# Fitting a minibinder to a bacterial ribosomal subunit interface protein

A surface that mixes charged and nonpolar groups poses a chemical problem: a binder must cover the greasy parts without stripping nearby charges of their partners. This site on a bacterial ribosomal subunit interface protein presented such a mixture, with acidic, aromatic and aliphatic side chains close together.

Target sequence: MQIIVSGSRLVEFPEIEAYAREKVSKLSKYSSKIENIRVRLISEKSHRNEQHNSFCEIALDLPGKNLEVKDSENSMDKAIDKAVERMKRALVKYKEKSVSKKHKEGTFARKKT

Starting minibinder, 91 residues: MNEEQRELVEKAMEKLKGMSPKERVREAARLFALYRDEPEKRKALKEILRRFKEEYPELFDNMAAFDFGAIMSPKLVKRFKREMEEIINEQ

Predicted starting complex, target first:
Amino acid sequence: MQIIVSGSRLVEFPEIEAYAREKVSKLSKYSSKIENIRVRLISEKSHRNEQHNSFCEIALDLPGKNLEVKDSENSMDKAIDKAVERMKRALVKYKEKSVSKKHKEGTFARKKT
Amino acid sequence: MNEEQRELVEKAMEKLKGMSPKERVREAARLFALYRDEPEKRKALKEILRRFKEEYPELFDNMAAFDFGAIMSPKLVKRFKREMEEIINEQ
């Protein structure tokens, strides 16, 4: 499982890259089939707004499927937390659909008449 | 510590000396993140953090009160401070 973290401010803030790696690495608890994790950290500033918008995008590569989520918060660590939670839920739903598809295919064959 | 590690410590402490209080806190957090998973730099990191706490105790104690440019919340900074203390106190 490979983890790639990108963002324009990572050189200035290596601690946030380390945080992102720690948090997304835990997604493997929800699927052993994750091949790659890509994290993109985006910090935007409004010209006249003192608040910063922090965005975290997470993309997972799975056999035959990609899952993507995006979240935002007023700090990057919070955006990471929120995106990871959203991806956790997406992984649970993906796993449930995969199991249901196998059962549905078997049931469909029996019910086809 | 070997000579390379002593040089890392001296370079870091000299750099910190020329910084503002906010910059010192930020630099301590940066060095922690860069060195904590590097075995050849672990002893240097421990010494840097120990000297930081000794020389700038008010900064170390109040790290979470500093603004990290909306990159890290005070909660994450408090966690990093606790982990720094664990490194300082390693046997």
């Amino acid at each position: 499982m490979q983890i790639i973290v990108s963002g324009s401010r990572l050189v200035e803030f290596p601690e946030i890259e380390a945080y992102a790696r720690e948090k997304v690495s835990k997604l493997s608890k929800y699927s052993s089939k994750i091949e790659n994790i890509r994290v993109r950290l985006i910090s935007e500033k409004s010209h006249r707004n003192e608040q910063h918008n922090s965005f975290c995008e997470i993309a997972l590569d799975l056999p035959g499927k990609n899952l993507e989520v995006k979240d935002s918060e007023n700090s990057m660590d919070k955006a990471i937390d929120k995106a990871v939670e959203r991806m956790k839920r997406a992984l649970v739903k993906y796993k449930e659909k995969s199991v249901s598809k196998k059962h549905k295919e078997g049931t469909f064959a029996r019910k086809k008449t | 510590m070997n000579e390379e590690q002593r040089e890392l410590v001296e370079k870091a402490m000299e750099k910190l000396k020329g910084m503002s209080p906010k910059e010192r806190v930020r630099e301590a957090a940066r060095l922690f993140a860069l060195y904590r998973d590097e075995p050849e730099k672990r002893k240097a990191l421990k010494e840097i953090l120990r000297r930081f706490k000794e020389e700038y105790p008010e900064l170390f104690d109040n790290m979470a009160a500093f603004d990290f440019g909306a990159i890290m919340s005070p909660k994450l900074v408090k966690r990093f401070k606790r982990e720094m203390e664990e490194i300082i106190n390693e046997q």

All structures, and all judgments of whether a change strengthened, weakened or preserved binding, were computed rather than measured. Each variant was built from and compared with the working design, the best one up to that point.

## 1. Positions 26 and 83

Introducing isoleucine in place of Arg26 and glutamine in place of Glu83 greatly loosened the binder's predicted grip. Arg26, on the second helix, had hydrogen-bonded to the backbone of target Glu12, rested against Phe13 and formed a salt bridge with Glu15. Binder Glu83 had made no steady contact. The variant had no reliable bound position, plausibly because isoleucine lacks arginine's reach and charge, although the changes were not separated.

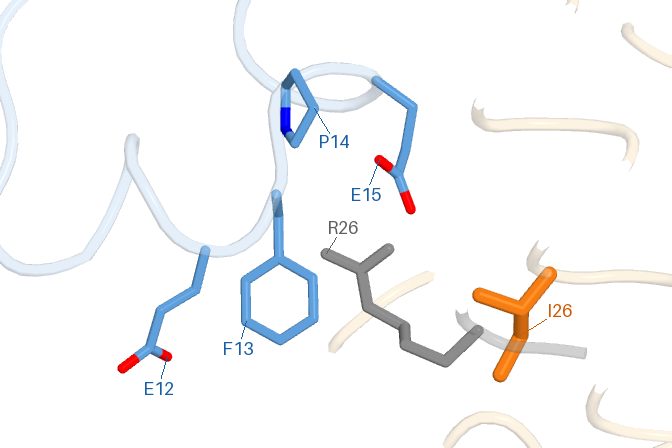
Isoleucine (orange) in place of binder Arg26 (gray), with target Glu12, Phe13 and Glu15 (blue). Each close-up shows one of several predicted models, with close polar atoms joined by dashes; only those that persist from model to model count as bonds in the text.

## 2. Positions 34 and 36

The computed effect of phenylalanine in place of Leu34 and isoleucine in place of Arg36 was strongly detrimental. On the binder's second helix, Leu34 had leaned on target Pro14, while Arg36 had only grazed target Ala18. No convincing complex emerged. The ring may have crowded the proline, but either change could have been responsible.

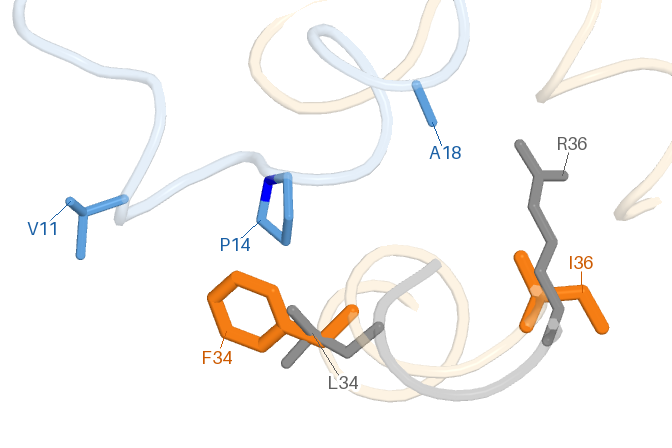
Phenylalanine in place of Leu34 and isoleucine in place of Arg36, overlaid on the earlier pose near target Pro14 and Ala18.

## 3. Position 71

Taken on its own, methionine in place of Ile71 appeared neutral for predicted binding and was not kept. In the binder's interface loop, isoleucine had touched target Phe13 and shared a backbone hydrogen bond with Met76. Methionine lost that bond but nestled against target Phe13, Ile16 and Met76, while binder Arg79 gained contact with target Tyr19. Broader packing may have offset the missing bond.

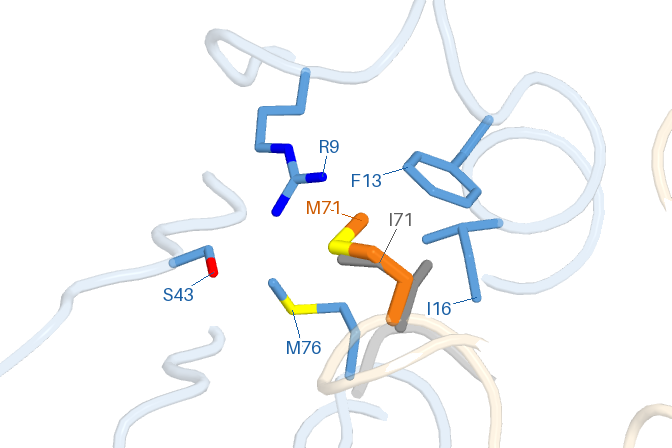
Methionine in place of Ile71, with target Phe13, Ile16 and Met76.

## 4. Position 30

Putting phenylalanine in place of Arg30 was expected to make binding much weaker. This second-helix arginine had lain against target Pro14, and the variant could not be placed with confidence. Arginine offers a flexible hydrocarbon stem with a water-friendly tip, a combination that a rigid ring perhaps could not replace.

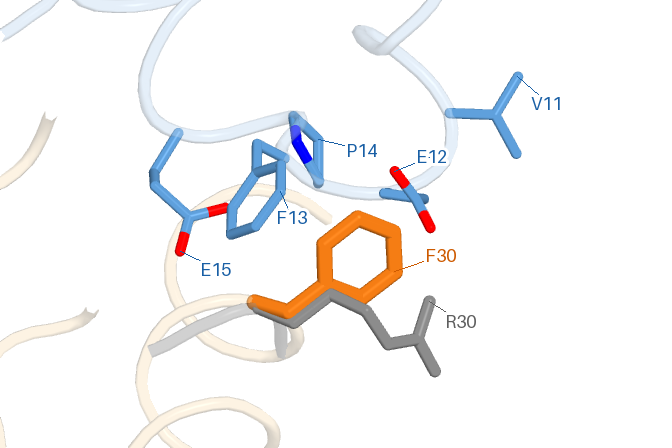
Phenylalanine in place of Arg30, overlaid on the earlier pose near target Phe13, Pro14 and Glu15.

## 5. Positions 30 and 79

Valine in place of Arg30 and tyrosine in place of Arg79 sharply loosened the modelled grip. Binder Arg30 had covered target Pro14, and Arg79, on the binder's fifth helix, had formed a salt bridge with target Glu22. No dependable arrangement remained. Valine's short reach and the removal of positive charge facing an acidic surface were both plausible causes.

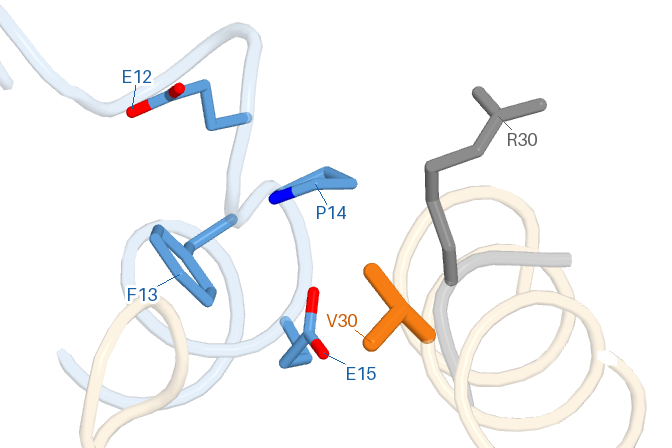
Valine in place of Arg30, overlaid on the earlier pose near target Pro14 and Glu15.

## 6. Position 68

The predicted effect of proline in place of Phe68 was detrimental. This loop residue had made no steady target contact, so lost packing did not explain why the binder's position became uncertain. Proline restricts the backbone and removes an amide hydrogen, which may have distorted the loop.

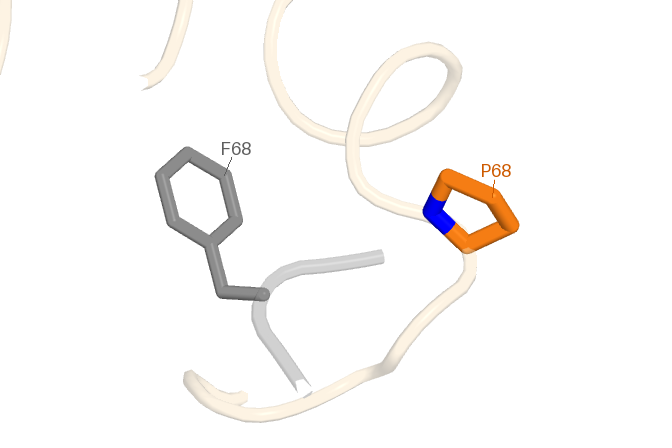
Proline in place of binder Phe68, overlaid on the earlier pose.

## 7. Positions 69 and 73

For histidine in place of Gly69 and alanine in place of Ser73, the computed consequence was a large loss in complex formation. In the binder's loop, Gly69 had lacked a steady partner, whereas Ser73 had hydrogen-bonded to target Asp77 through both backbone and side chain. The variant found no clear seat. Losing serine's hydroxyl, glycine's flexibility or both could have accounted for this.

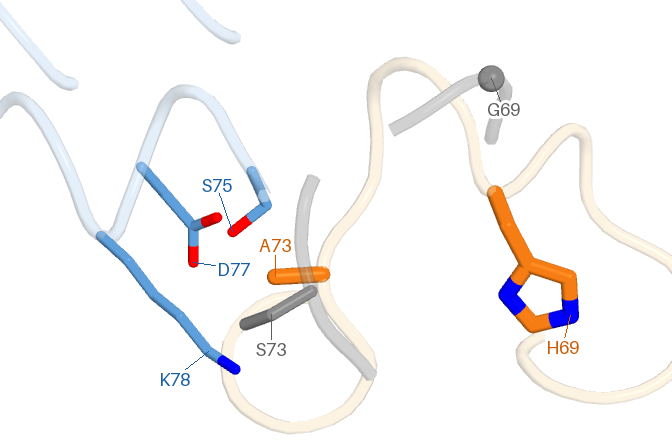
Histidine in place of Gly69 and alanine in place of Ser73, overlaid on the earlier pose near target Ser75, Asp77 and Lys78.

## 8. Positions 26 and 70

Taken together, glutamine in place of Arg26 and glycine in place of Ala70 favored predicted binding, and this variant became the working design. Glycine kept the backbone hydrogen bond to target Met76 and added others to Ser54 and the backbone of Asn74. Glutamine still touched target Phe13 but gave up arginine's polar links to Glu12 and Glu15, and binder Ala33 slipped off target Pro14. A better-seated loop may have outweighed those losses, though neither change was tested alone.

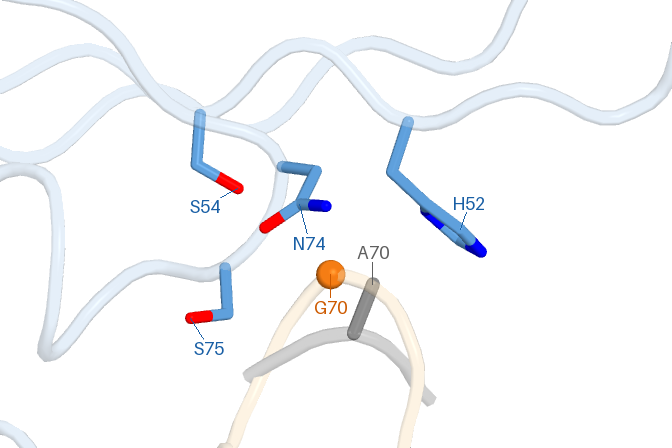
Glycine in place of Ala70, with target His52, Ser54, Asn74 and Ser75.

## 9. Positions 25, 71 and 76

Glutamine in place of Val25, tyrosine in place of Ile71 and methionine in place of Leu76 were expected to make binding far weaker. Binder Ile71 had fitted against target Phe13 and Ile16, and binder Leu76 against target Tyr19 and Asp77. The valine had made no lasting contact. With no trustworthy complex to inspect, burial of tyrosine's hydroxyl among nonpolar groups was only one candidate explanation.

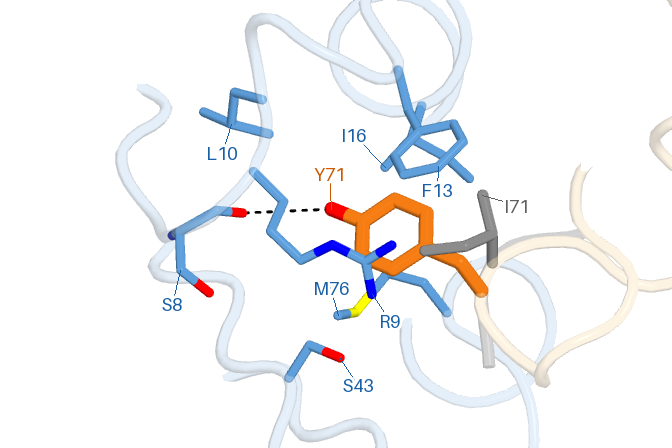
Tyrosine in place of Ile71, with target Phe13, Ile16 and Met76.

## 10. Positions 26 and 59

Isoleucine in place of Gln26 and aspartate in place of Leu59 loosened the predicted grip. Position 26 still met target Phe13, but binder Leu34 lost touch with target Pro14. Position 59, on the fourth helix, had no steady target contact in either form. The contacts explained little, although replacing leucine with a charge might have disturbed the binder's own fold.

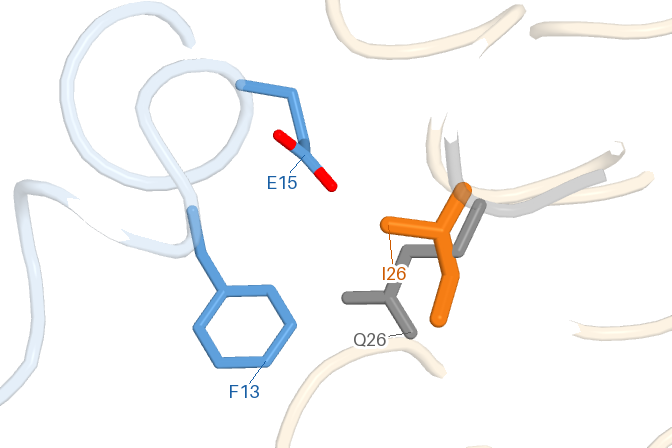
Isoleucine in place of Gln26, with target Phe13 and Glu15.

## 11. Position 71

The computed effect of methionine in place of Ile71 was favorable this time, and the change was kept. Methionine gave up the backbone bond to target Met76 but extended its packing beyond Phe13 and Ile16 to Arg9 and Met76. Binder Phe68 and Met72 now reached target Phe13, and the backbone of binder Gly69 bonded to target Arg9. Since the same change had been neutral in variant 3, its value apparently depended on context, perhaps the flexibility of neighboring Gly70.

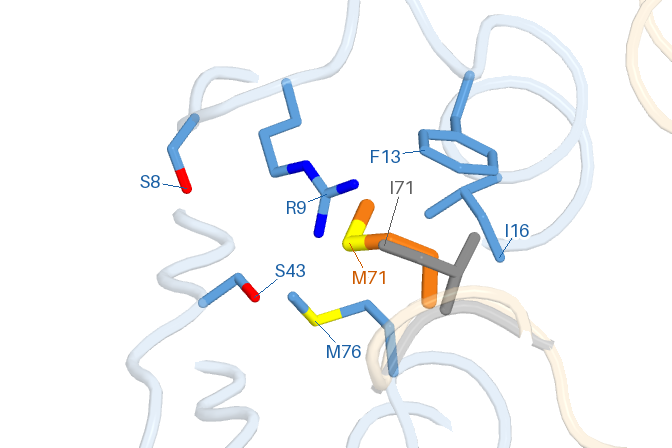
Methionine in place of Ile71, with target Arg9, Phe13, Ile16 and Met76.

## 12. Positions 26 and 71

Lysine in place of Gln26 and tryptophan in place of Met71 brought a predicted gain in complex formation, and both were carried forward. Lysine restored the hydrogen bond to the backbone of target Glu12 and the salt bridge with Glu15, as suits a long, positive side chain. Tryptophan spread over target Phe13, Ile16, Ser43 and Met76, and the backbone bond to Met76 returned. Binder Ala33 regained target Pro14, while binder Phe68, Gly69 and Met72 lost their recent contacts. Credit could not be divided between the changes.

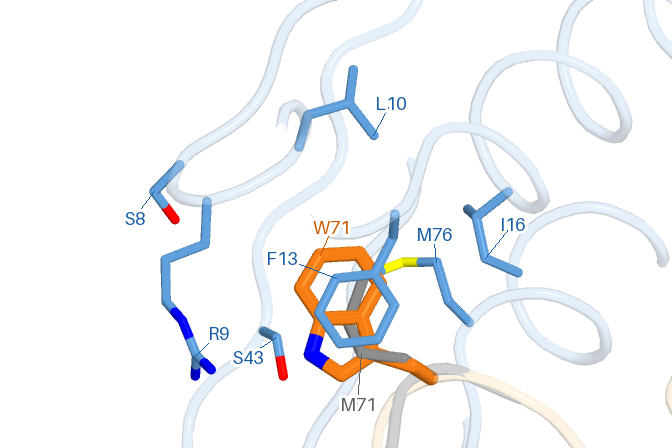
Tryptophan in place of Met71, with target Phe13, Ile16, Ser43 and Met76.

## 13. Positions 29, 72 and 79

Together, serine in place of Ala29, tyrosine in place of Met72 and isoleucine in place of Arg79 strongly disfavored modelled binding. The alanine had brushed target Glu15, and the methionine had lain across Glu15 and Ile16. The arginine had touched target Tyr19 and paired with Glu22, despite the nearby positive Lys23. The binder's placement became unreliable, possibly through crowding by the ring or loss of the salt bridge.

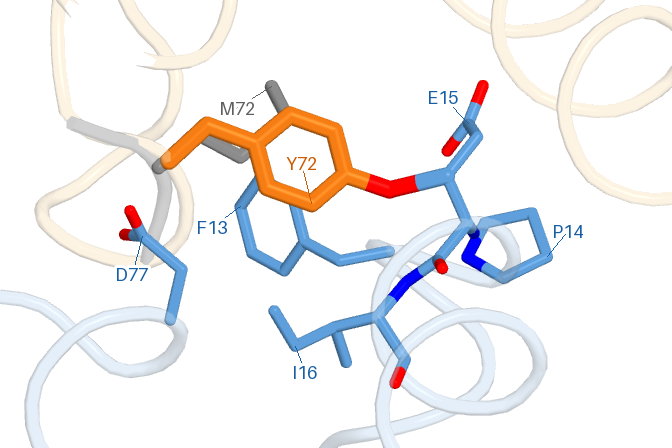
Tyrosine in place of Met72, with target Phe13, Glu15 and Ile16.

## 14. Positions 76 and 80

Phenylalanine in place of Leu76 and methionine in place of Phe80, both on the fifth helix, were expected to make binding weaker. The new ring kept target Tyr19 and Asp77 and added Glu15 and Ile16, while methionine only skimmed Glu15, which the old ring had covered. Binder Lys26 traded its earlier polar links for a salt bridge with target Glu12, close to the like-charged Arg9. Binder Trp71 lost its backbone bond to target Met76, though binder Gly69 gained one to target Ser43. The redistributed bulk may have shifted the whole interface.

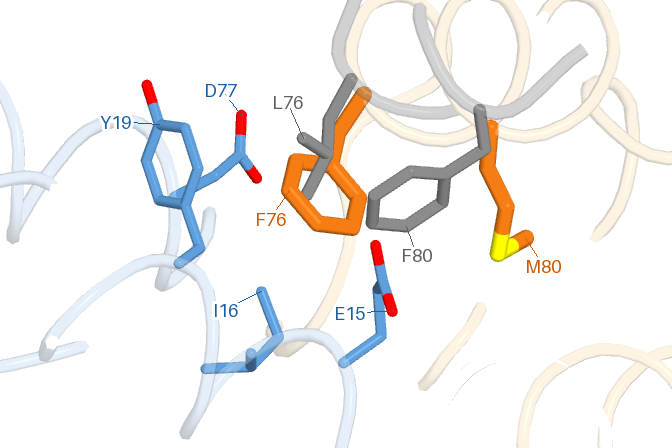
Phenylalanine in place of Leu76 and methionine in place of Phe80, with target Glu15, Ile16, Tyr19 and Asp77.

## 15. Positions 26 and 71

Leucine in place of Lys26 and methionine in place of Trp71 greatly loosened the computed grip. Leucine retained only target Phe13, and binder Ala33 and Leu34 both left target Pro14. The loop reverted to the contacts it had made in variant 11. That variant had differed only in carrying glutamine at position 26, so leucine was the likely culprit, perhaps as a poor neighbor for target Glu15.

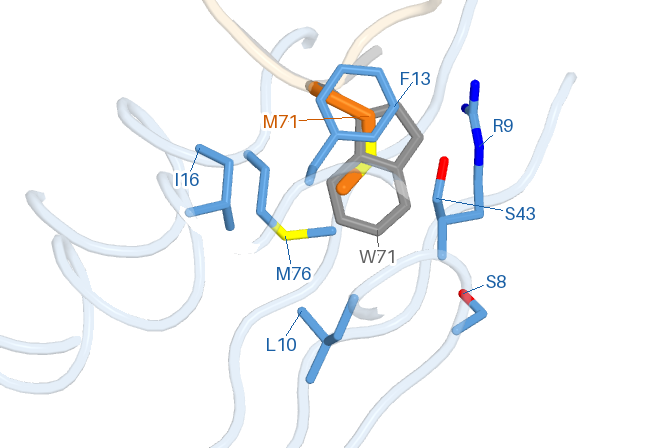
Methionine in place of Trp71, with target Arg9, Phe13, Ile16 and Met76.

## 16. Positions 33, 71 and 80

The predicted effect of valine in place of Ala33, methionine in place of Trp71 and isoleucine in place of Phe80 was favorable, and all three entered the working design. Valine still met target Pro14 and Glu15, and isoleucine kept Glu15. Methionine exchanged target Ser43 for Arg9 and made backbone bonds to Asp77 as well as Met76. Binder Ala29 and the Arg30 backbone engaged target Glu15, and binder Phe68 returned to target Phe13, while binder Arg79 left target Tyr19. Helix and loop may have settled more closely, but no single change was isolated.

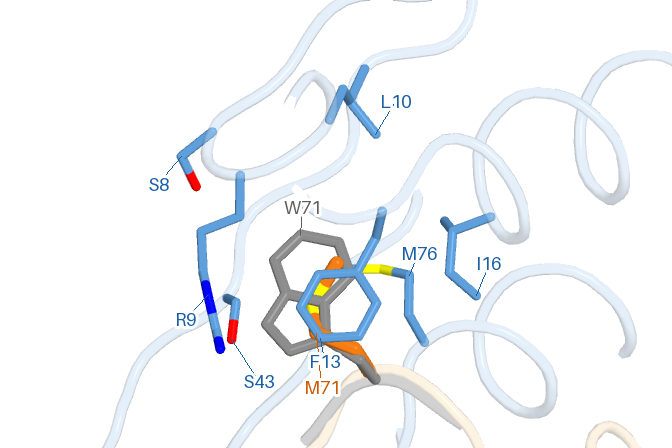
Methionine in place of Trp71, with target Arg9, Phe13, Ser43 and Met76.

## 17. Position 30

For proline in place of Arg30, the modelled consequence was a large loss in complex formation. Proline touched target Pro14 and Glu15 but lost the backbone hydrogen bond to Glu15. Binder Lys26 also lost its polar links to target Glu12 and Glu15, and binder Met71 its backbone bond to target Asp77. Lacking an amide hydrogen, proline probably disrupted the second helix, besides removing arginine's charge.

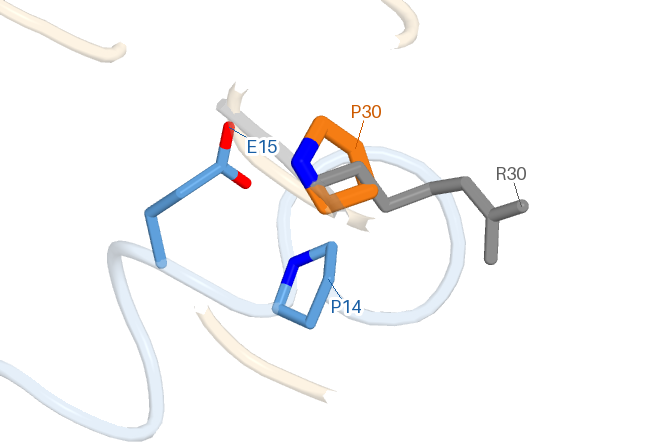
Proline in place of Arg30, with target Pro14 and Glu15.

## The resulting design

Variant 16 was the best overall, with predicted binding far better than that of the start. It differed from the start in carrying Lys26, Val33, Gly70, Met71 and Ile80, and its interface was modelled with confidence.

Final sequence: MNEEQRELVEKAMEKLKGMSPKERVKEAARLFVLYRDEPEKRKALKEILRRFKEEYPELFDNMAAFDFGGMMSPKLVKRIKREMEEIINEQ

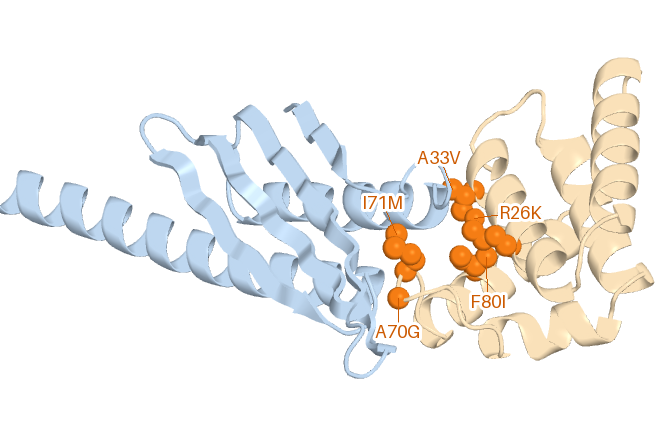
The whole final complex, with the target pale blue, the binder pale orange and side chains that differ from the start as orange spheres.

## What the target wanted from a binder

On the binder's second helix, the predictions favored a long, positive side chain at position 26, reaching target Glu12, Phe13 and Glu15. Glutamine was tolerated there alongside Gly70, whereas every variant with isoleucine or leucine fared worse. Binder Arg30, Val33 and Leu34 covered target Pro14, and phenylalanine and proline were each strongly disfavored at position 30.

In the loop, the predictions favored glycines at positions 69 and 70, with backbone hydrogen bonding to the target. Position 71 suited a large, mostly nonpolar side chain, methionine or tryptophan, against target Phe13, Ile16 and Met76. Binder Met72 extended that packing, and Ser73 offered a hydroxyl to target Asp77.

On the fifth helix, they favored Leu76 against target Tyr19, Arg79 opposite target Glu22, and a nonpolar residue such as Ile80 against target Glu15. They also argued against proline at position 68 and, less certainly because other changes came along, against aromatic rings at 34, 72 and 76, tyrosine at 71, and removal of the charge at 79.